The target was an ATP/GTP-binding protein from Streptomyces.

Target sequence: MDPTVVAQQAVDKMKLVGPKVASPRANAKYVVGVPMWLWVTPSATTFGPNSTTASAGGVTVTATAKVSKIVWSTGDGEKVVCNGPGTPFTSTRKGLESPDCGHIYQTASTQEPGAKFHLSAVSYWNVTWQANTGEQGQIPTTRETDVAFTVGELQAVGD

Starting binder: GGKELVERYKDITTPQGIIFNMLKEKAKTASDEQIDEMLEGFPQFFSDKELEEIRKYFQEELKN

Computed backbone of the complex, before any changes:
Amino acid sequence: MDPTVVAQQAVDKMKLVGPKVASPRANAKYVVGVPMWLWVTPSATTFGPNSTTASAGGVTVTATAKVSKIVWSTGDGEKVVCNGPGTPFTSTRKGLESPDCGHIYQTASTQEPGAKFHLSAVSYWNVTWQANTGEQGQIPTTRETDVAFTVGELQAVGD
Amino acid sequence: GGKELVERYKDITTPQGIIFNMLKEKAKTASDEQIDEMLEGFPQFFSDKELEEIRKYFQEELKN
Repeated sequence: MDPTVVAQQAVDKMKLVGPKVASPRANAKYVVGVPMWLWVTPSATTFGPNSTTASAGGVTVTATAKVSKIVWSTGDGEKVVCNGPGTPFTSTRKGLESPDCGHIYQTASTQEPGAKFHLSAVSYWNVTWQANTGEQGQIPTTRETDVAFTVGELQAVGD
Repeated sequence: GGKELVERYKDITTPQGIIFNMLKEKAKTASDEQIDEMLEGFPQFFSDKELEEIRKYFQEELKN
């Protein structure tokens, strides 16, 4: 049995999925020029760490996986690379901008399909594995979560 | 009411203090509909309960 096949079986057992985006929230309204805090809720299947063992044909592989970065395509043509899960907002934190993962929209979403920005958060998983046969390797992989929301001007014309 | 909110958000080094006081100045010349609309834009900084309290203050007390 090829250890790389068993390694892929171990990864499949992890059931890795896209990041659990806590901010921005789907279908919420945000404001041009106001800093947005980008962050996710970590777990074994959305961020890691995760570890799983698989066996076939006398070959046993242990695989470990953890997200190394999230690439946020913010829907306005910009990308933000964050090397961690971001910082959750709390009311007692000083400063308007996220300390490690944020974005400021310069334009409203009015010209976008559905009048919303469509953000993608792509998690980059580092997966390493080692077989009882002595072989080891890596399986880089990605998972994606999509979120859509409105960004408007604070003085947008209403009724 | 309004005295409690002014005290609660007096610290302009926090996001809630910064945003509340900026919105308060805009609300002085805003219609009730404009107040509703602008408060929709800040769900990352205020809970629904906090936004309801701020809305009532702006619409019922601030402009009088």

All structures and outcomes below were predicted computationally, and none was tested in the laboratory.

## Variant 1

Substituting K26→R and G41→A in the binder made predicted affinity much lower. K26, in helix 2, had rested against target L154, while G41, in helix 3, had grazed target K29, Y30 and V31. The variant could not be placed reliably, so the starting design remained the incumbent.

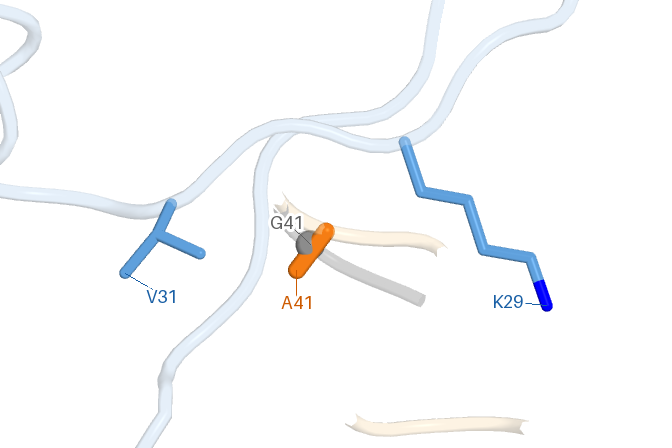
G41→A near target K29 and V31, with the old side chain gray, the new one orange and target residues blue. In every panel, a dashed line is a polar contact in that particular model; the text follows the consensus of the predictions, so the two can differ.

## Variant 2

With E37→S and F42→L, predicted affinity was far lower. E37 had only brushed target V157, but the F42 loop residue had sat against target V31, V34 and L154. Leucine may have underfilled that hydrophobic patch, although no dependable complex emerged to show it.

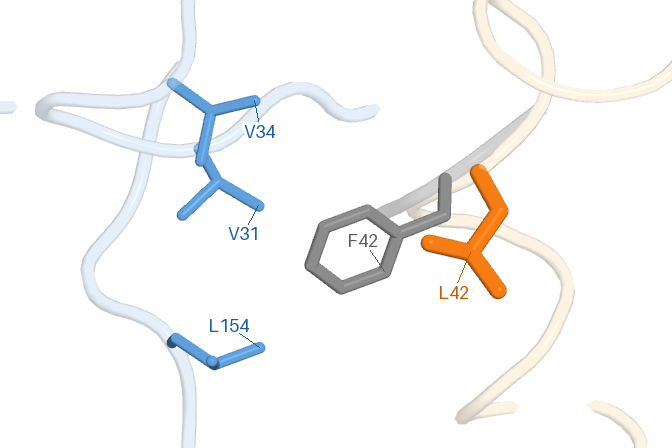
F42→L with target V31, V34 and L154.

## Variant 3

M22→R with G41→K gave much lower predicted affinity and an uncertain binding mode. Arginine put a charge where helix 2 had met the nonpolar target L154, and lysine added bulk and positive charge near target K29. Either could have been responsible.

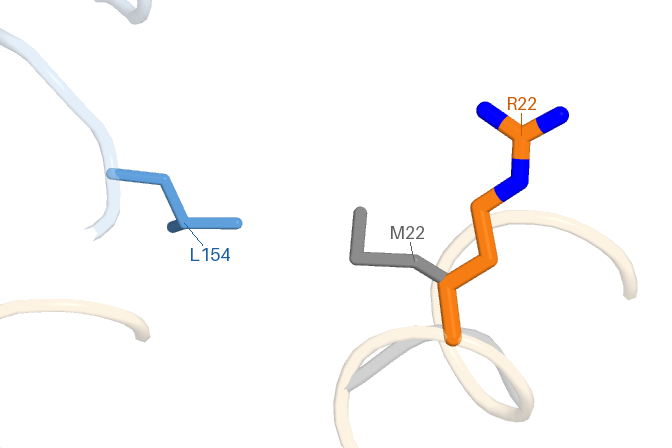
M22→R beside target L154, with the variant overlaid on the earlier pose.

## Variant 4

I12→T and Q16→N yielded higher predicted affinity, and this variant became the incumbent. Loop position 12 had no persistent target contact before or after. In helix 2, Q16 had touched target S91, and N16 met F89 as well. Binder I18, K26 and Q44 gained contacts with target L96, V157 and W37 respectively, suggesting a closer overall fit.

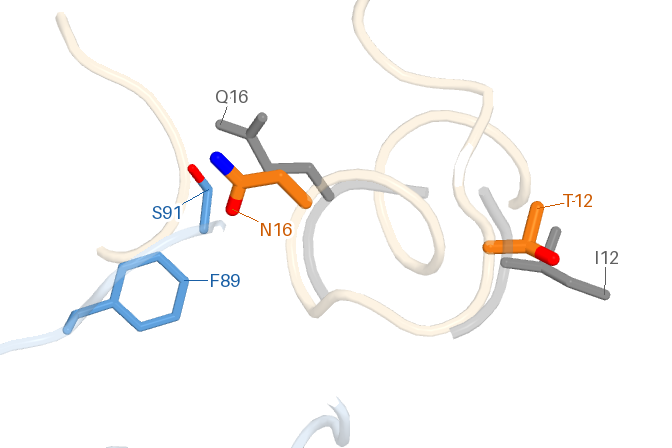
Q16→N and I12→T, with target F89 and S91.

## Variant 5

After N16→E and A30→E, predicted affinity fell far lower, with no credible placement. N16 had lain against target F89 and S91, and the loop residue A30 against target V157. Carboxylates may have been costly to bury beside these uncharged side chains.

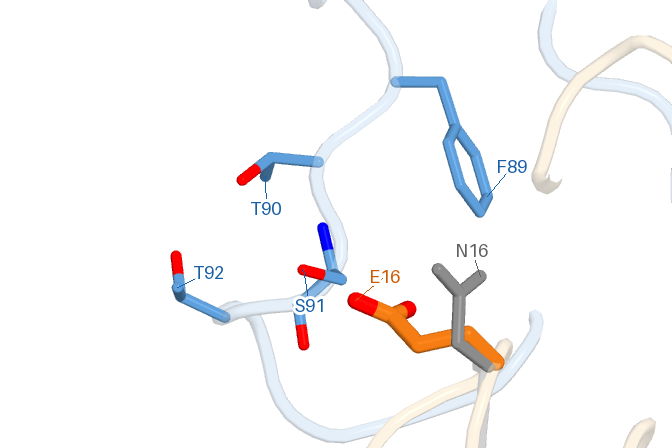
N16→E near target F89 and S91, with the variant overlaid on the earlier pose.

## Variant 6

The pair P15→I and A30→Y left predicted affinity much lower. P15, in helix 2, had nestled against target F89, G95 and L96, and A30 against V157. Both replacements were larger and might have crowded the interface, but the complex was too uncertain to tell.

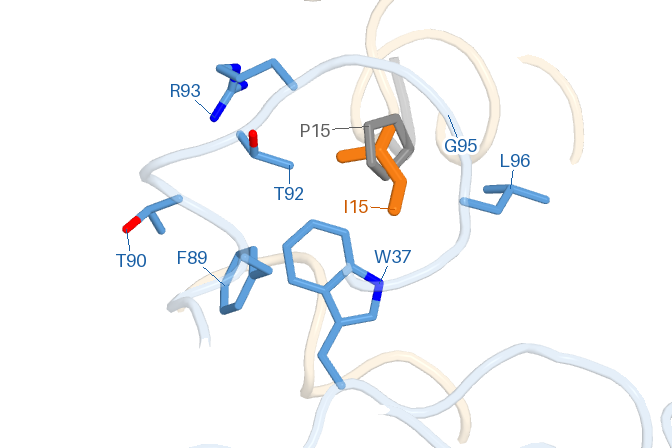
P15→I among target residues including F89, G95 and L96.

## Variant 7

Q34→N and P43→D produced far lower predicted affinity. In helix 3, N34 only skimmed target V157 and its neighbors, where Q34 had made firm contact. In the following loop, D43 traded proline's contact with target Y30 for a salt bridge to R25. Binder T13 lost packing with target K94, and Q44 with W37 and F89, which may have outweighed the new charge pair.

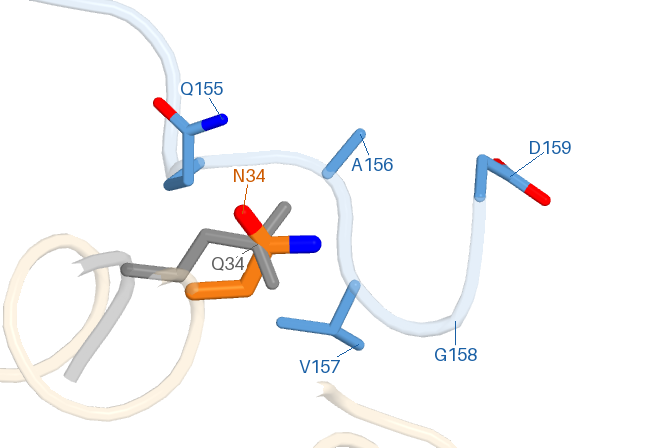
Q34→N beside target Q155 through D159.

## Variant 8

For F42→M with F45→Y, predicted affinity was much lower and the binder's position was unresolved. F42 had covered target V31, V34 and L154, and its loop neighbor F45 had covered V34, F89 and L96. Removing one ring and adding a hydroxyl to the other plausibly spoiled this nonpolar fit.

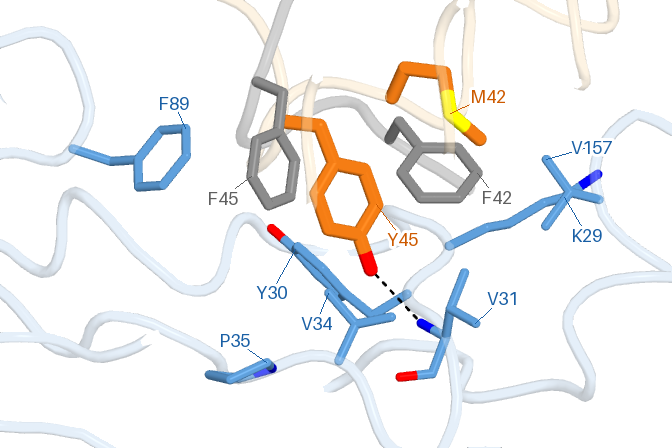
F45→Y and F42→M, with target residues including V31, V34 and F89.

## Variant 9

Combining Q44→A with F45→Y gave lower predicted affinity. Alanine touched target Y30 but could not make glutamine's hydrogen bonds to the backbone of target P35 and W37. Y45 left target F89 and L96 for Y30 and V31, keeping V34 and hydrogen-bonding to the V31 backbone. The binder shifted, and its T13 lost a backbone hydrogen bond to target G95. The new contacts apparently did not compensate.

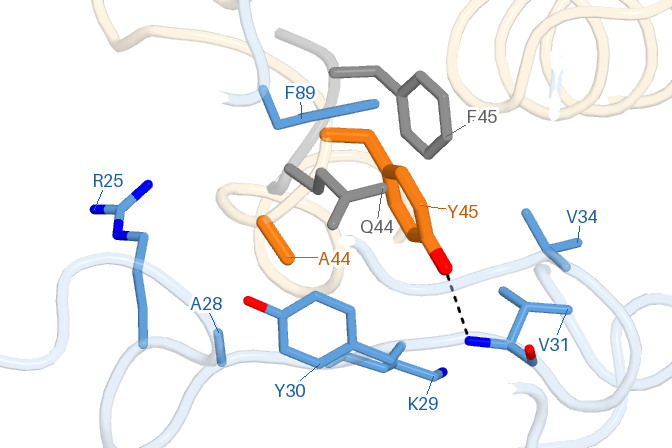
Q44→A and F45→Y, with target residues including Y30, V31, V34 and F89.

## Variant 10

P15→A and P43→H resulted in higher predicted affinity, making this the new incumbent. A15 kept target F89 and L96 and formed a backbone hydrogen bond with G95, possible because alanine has the amide hydrogen that proline lacks. H43 retained target Y30, reached R25 and A28, and hydrogen-bonded to the K29 backbone. Either change could have offset the loss of contacts elsewhere with target V157 and M36.

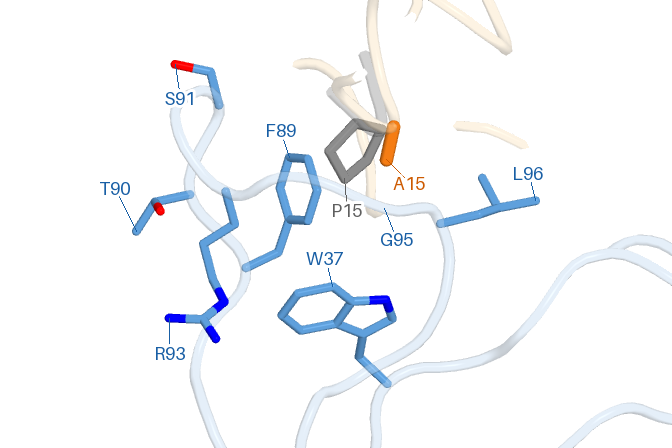
P15→A with target residues including F89, G95 and L96.

## Variant 11

Introducing A15→M and I19→E sent predicted affinity far lower, and no trustworthy pose remained. Both helix 2 residues had contacted target L96, with A15 also meeting F89 and G95. Methionine may have been too long, or glutamate too polar, for this site.

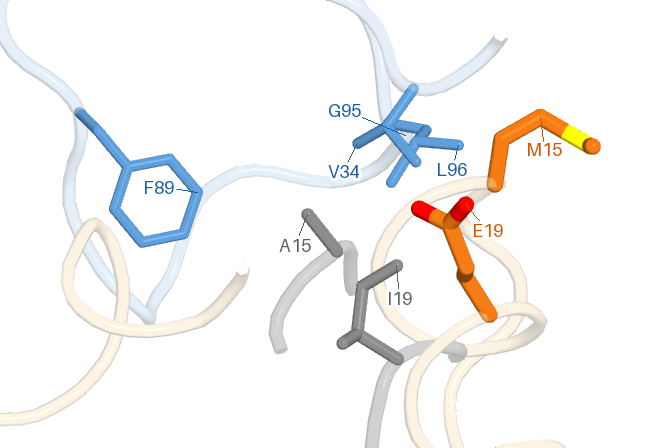
A15→M and I19→E near target V34, F89, G95 and L96, with the variant overlaid on the earlier pose.

## Variant 12

With N16→Q and I54→M, predicted affinity was higher, and the variant replaced the incumbent. The restored glutamine touched target F89 and S91, as asparagine had. Position 54, in helix 4, made no lasting target contact with either side chain. Binder F45 gained target W37, but the contacts did not reveal which substitution mattered.

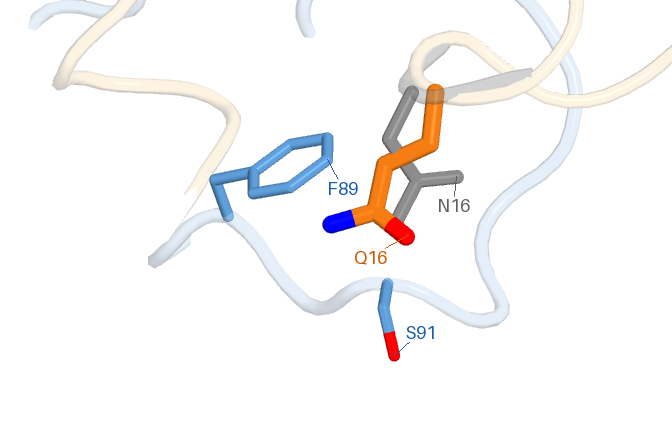
N16→Q beside target F89 and S91.

## Variant 13

A15→F plus Q34→Y led to much lower predicted affinity. F15 kept target F89 and L96 and added P35. Position 34, by now without a stable contact, gained packing and a hydrogen bond to the backbone of target Q155. However, binder I19 lost target L96 and binder M22 lost L154, suggesting that the added bulk displaced helix 2.

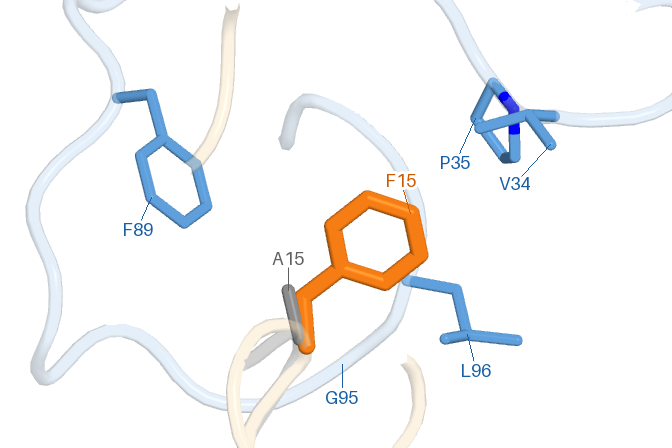
A15→F with target V34, P35, F89, G95 and L96.

## Variant 14

Under T14→Y and T29→Y, predicted affinity was far lower. Loop residue T14 had lightly touched target S91 and R93 through G95, whereas Y14 leaned on K94. Position 29, in helix 2, remained without steady contact. Binder E40 lost its salt bridge to target K29, H43 lost A28 and F45 lost W37, so the disturbance seemed to spread across the interface.

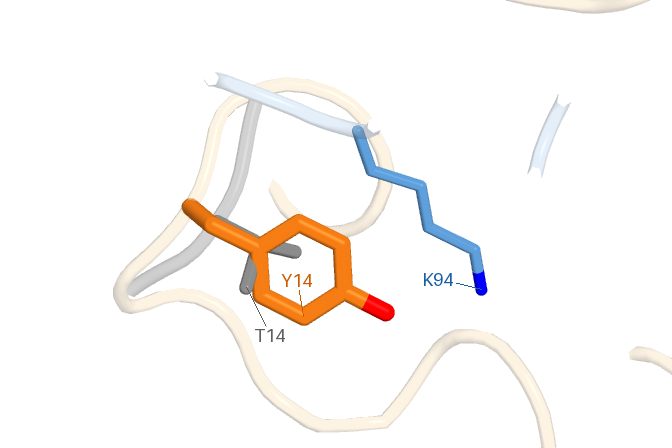
T14→Y beside target K94, with the old binder overlaid on the new pose.

## Variant 15

T13→S with H43→D brought lower predicted affinity. S13 preserved the loop's backbone hydrogen bond with target G95 and added a hydrogen bond to K94, which also paired with binder D11. D43 formed a salt bridge with target R25 but gave up histidine's contacts with A28, K29 and Y30, and binder M38 lost target L154. As in variant 7, that salt bridge seemed a poor exchange for broader packing.

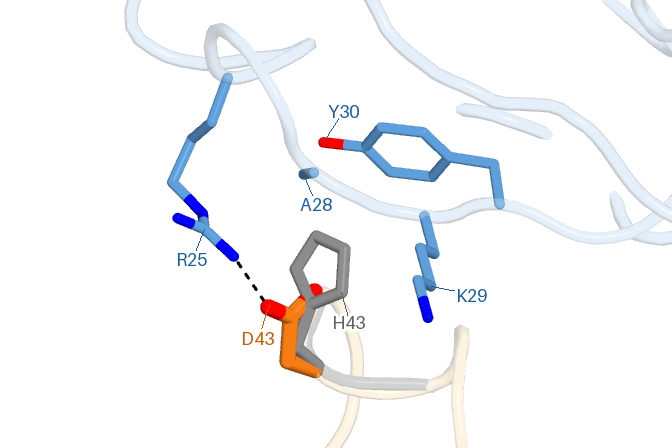
H43→D with target R25, A28, K29 and Y30.

## Variant 16

A15→W and G41→N made predicted affinity much lower, leaving no convincing complex. Tryptophan replaced a methyl group against target F89 and L96, while asparagine added a side chain close to target K29, Y30 and V31. Crowding at either site was plausible.

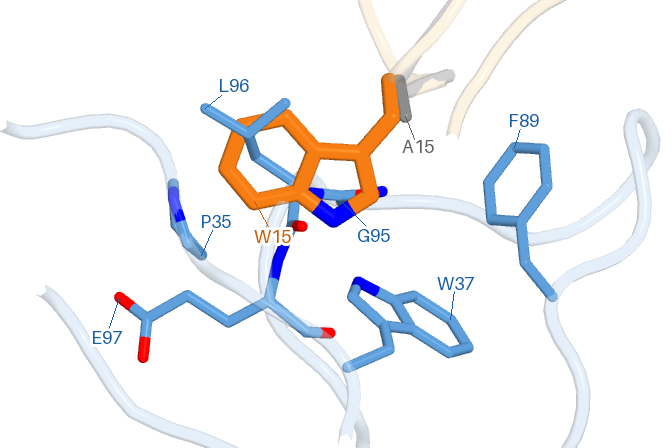
A15→W near target residues including W37, F89 and L96, with the variant overlaid on the earlier pose.

## The resulting design

Variant 12 was the best overall, with a confidently modelled interface and much higher predicted affinity than the start. It carried I12→T, P15→A, P43→H and I54→M, with position 16 back to glutamine.

Final binder: GGKELVERYKDTTTAQGIIFNMLKEKAKTASDEQIDEMLEGFHQFFSDKELEEMRKYFQEELKN

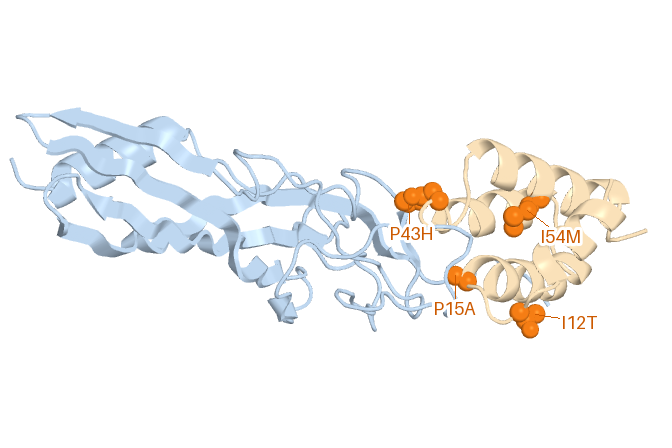
The final complex, with the target pale blue, the binder pale orange and side chains differing from the start as orange spheres.

## What the predictions favored

Every variant paired substitutions, so preferences at single positions remained inferences. The predictions favored phenylalanine at binder 42 and 45, covering target V31, V34, W37, F89, L96 and L154. Between them, histidine at 43 spanned target R25, A28, K29 and Y30, and glutamine at 44 hydrogen-bonded to the P35 and W37 backbone. Binder E40 paired with target K29.

Helix 2 fared best with a small residue at 15, a neutral amide at 16 beside target F89 and S91, and nonpolar I19 and M22 against target L96 and L154. Binder K26 and M38 also covered L154, and the T13 backbone hydrogen-bonded to target G95.

The predictions disfavored variants with bulk at binder 14 or 15, a side chain replacing G41, charge at 16, 19, 22 or 30, aspartate at 43, or replacement of F42 or F45. New contacts tended not to help when established ones were lost.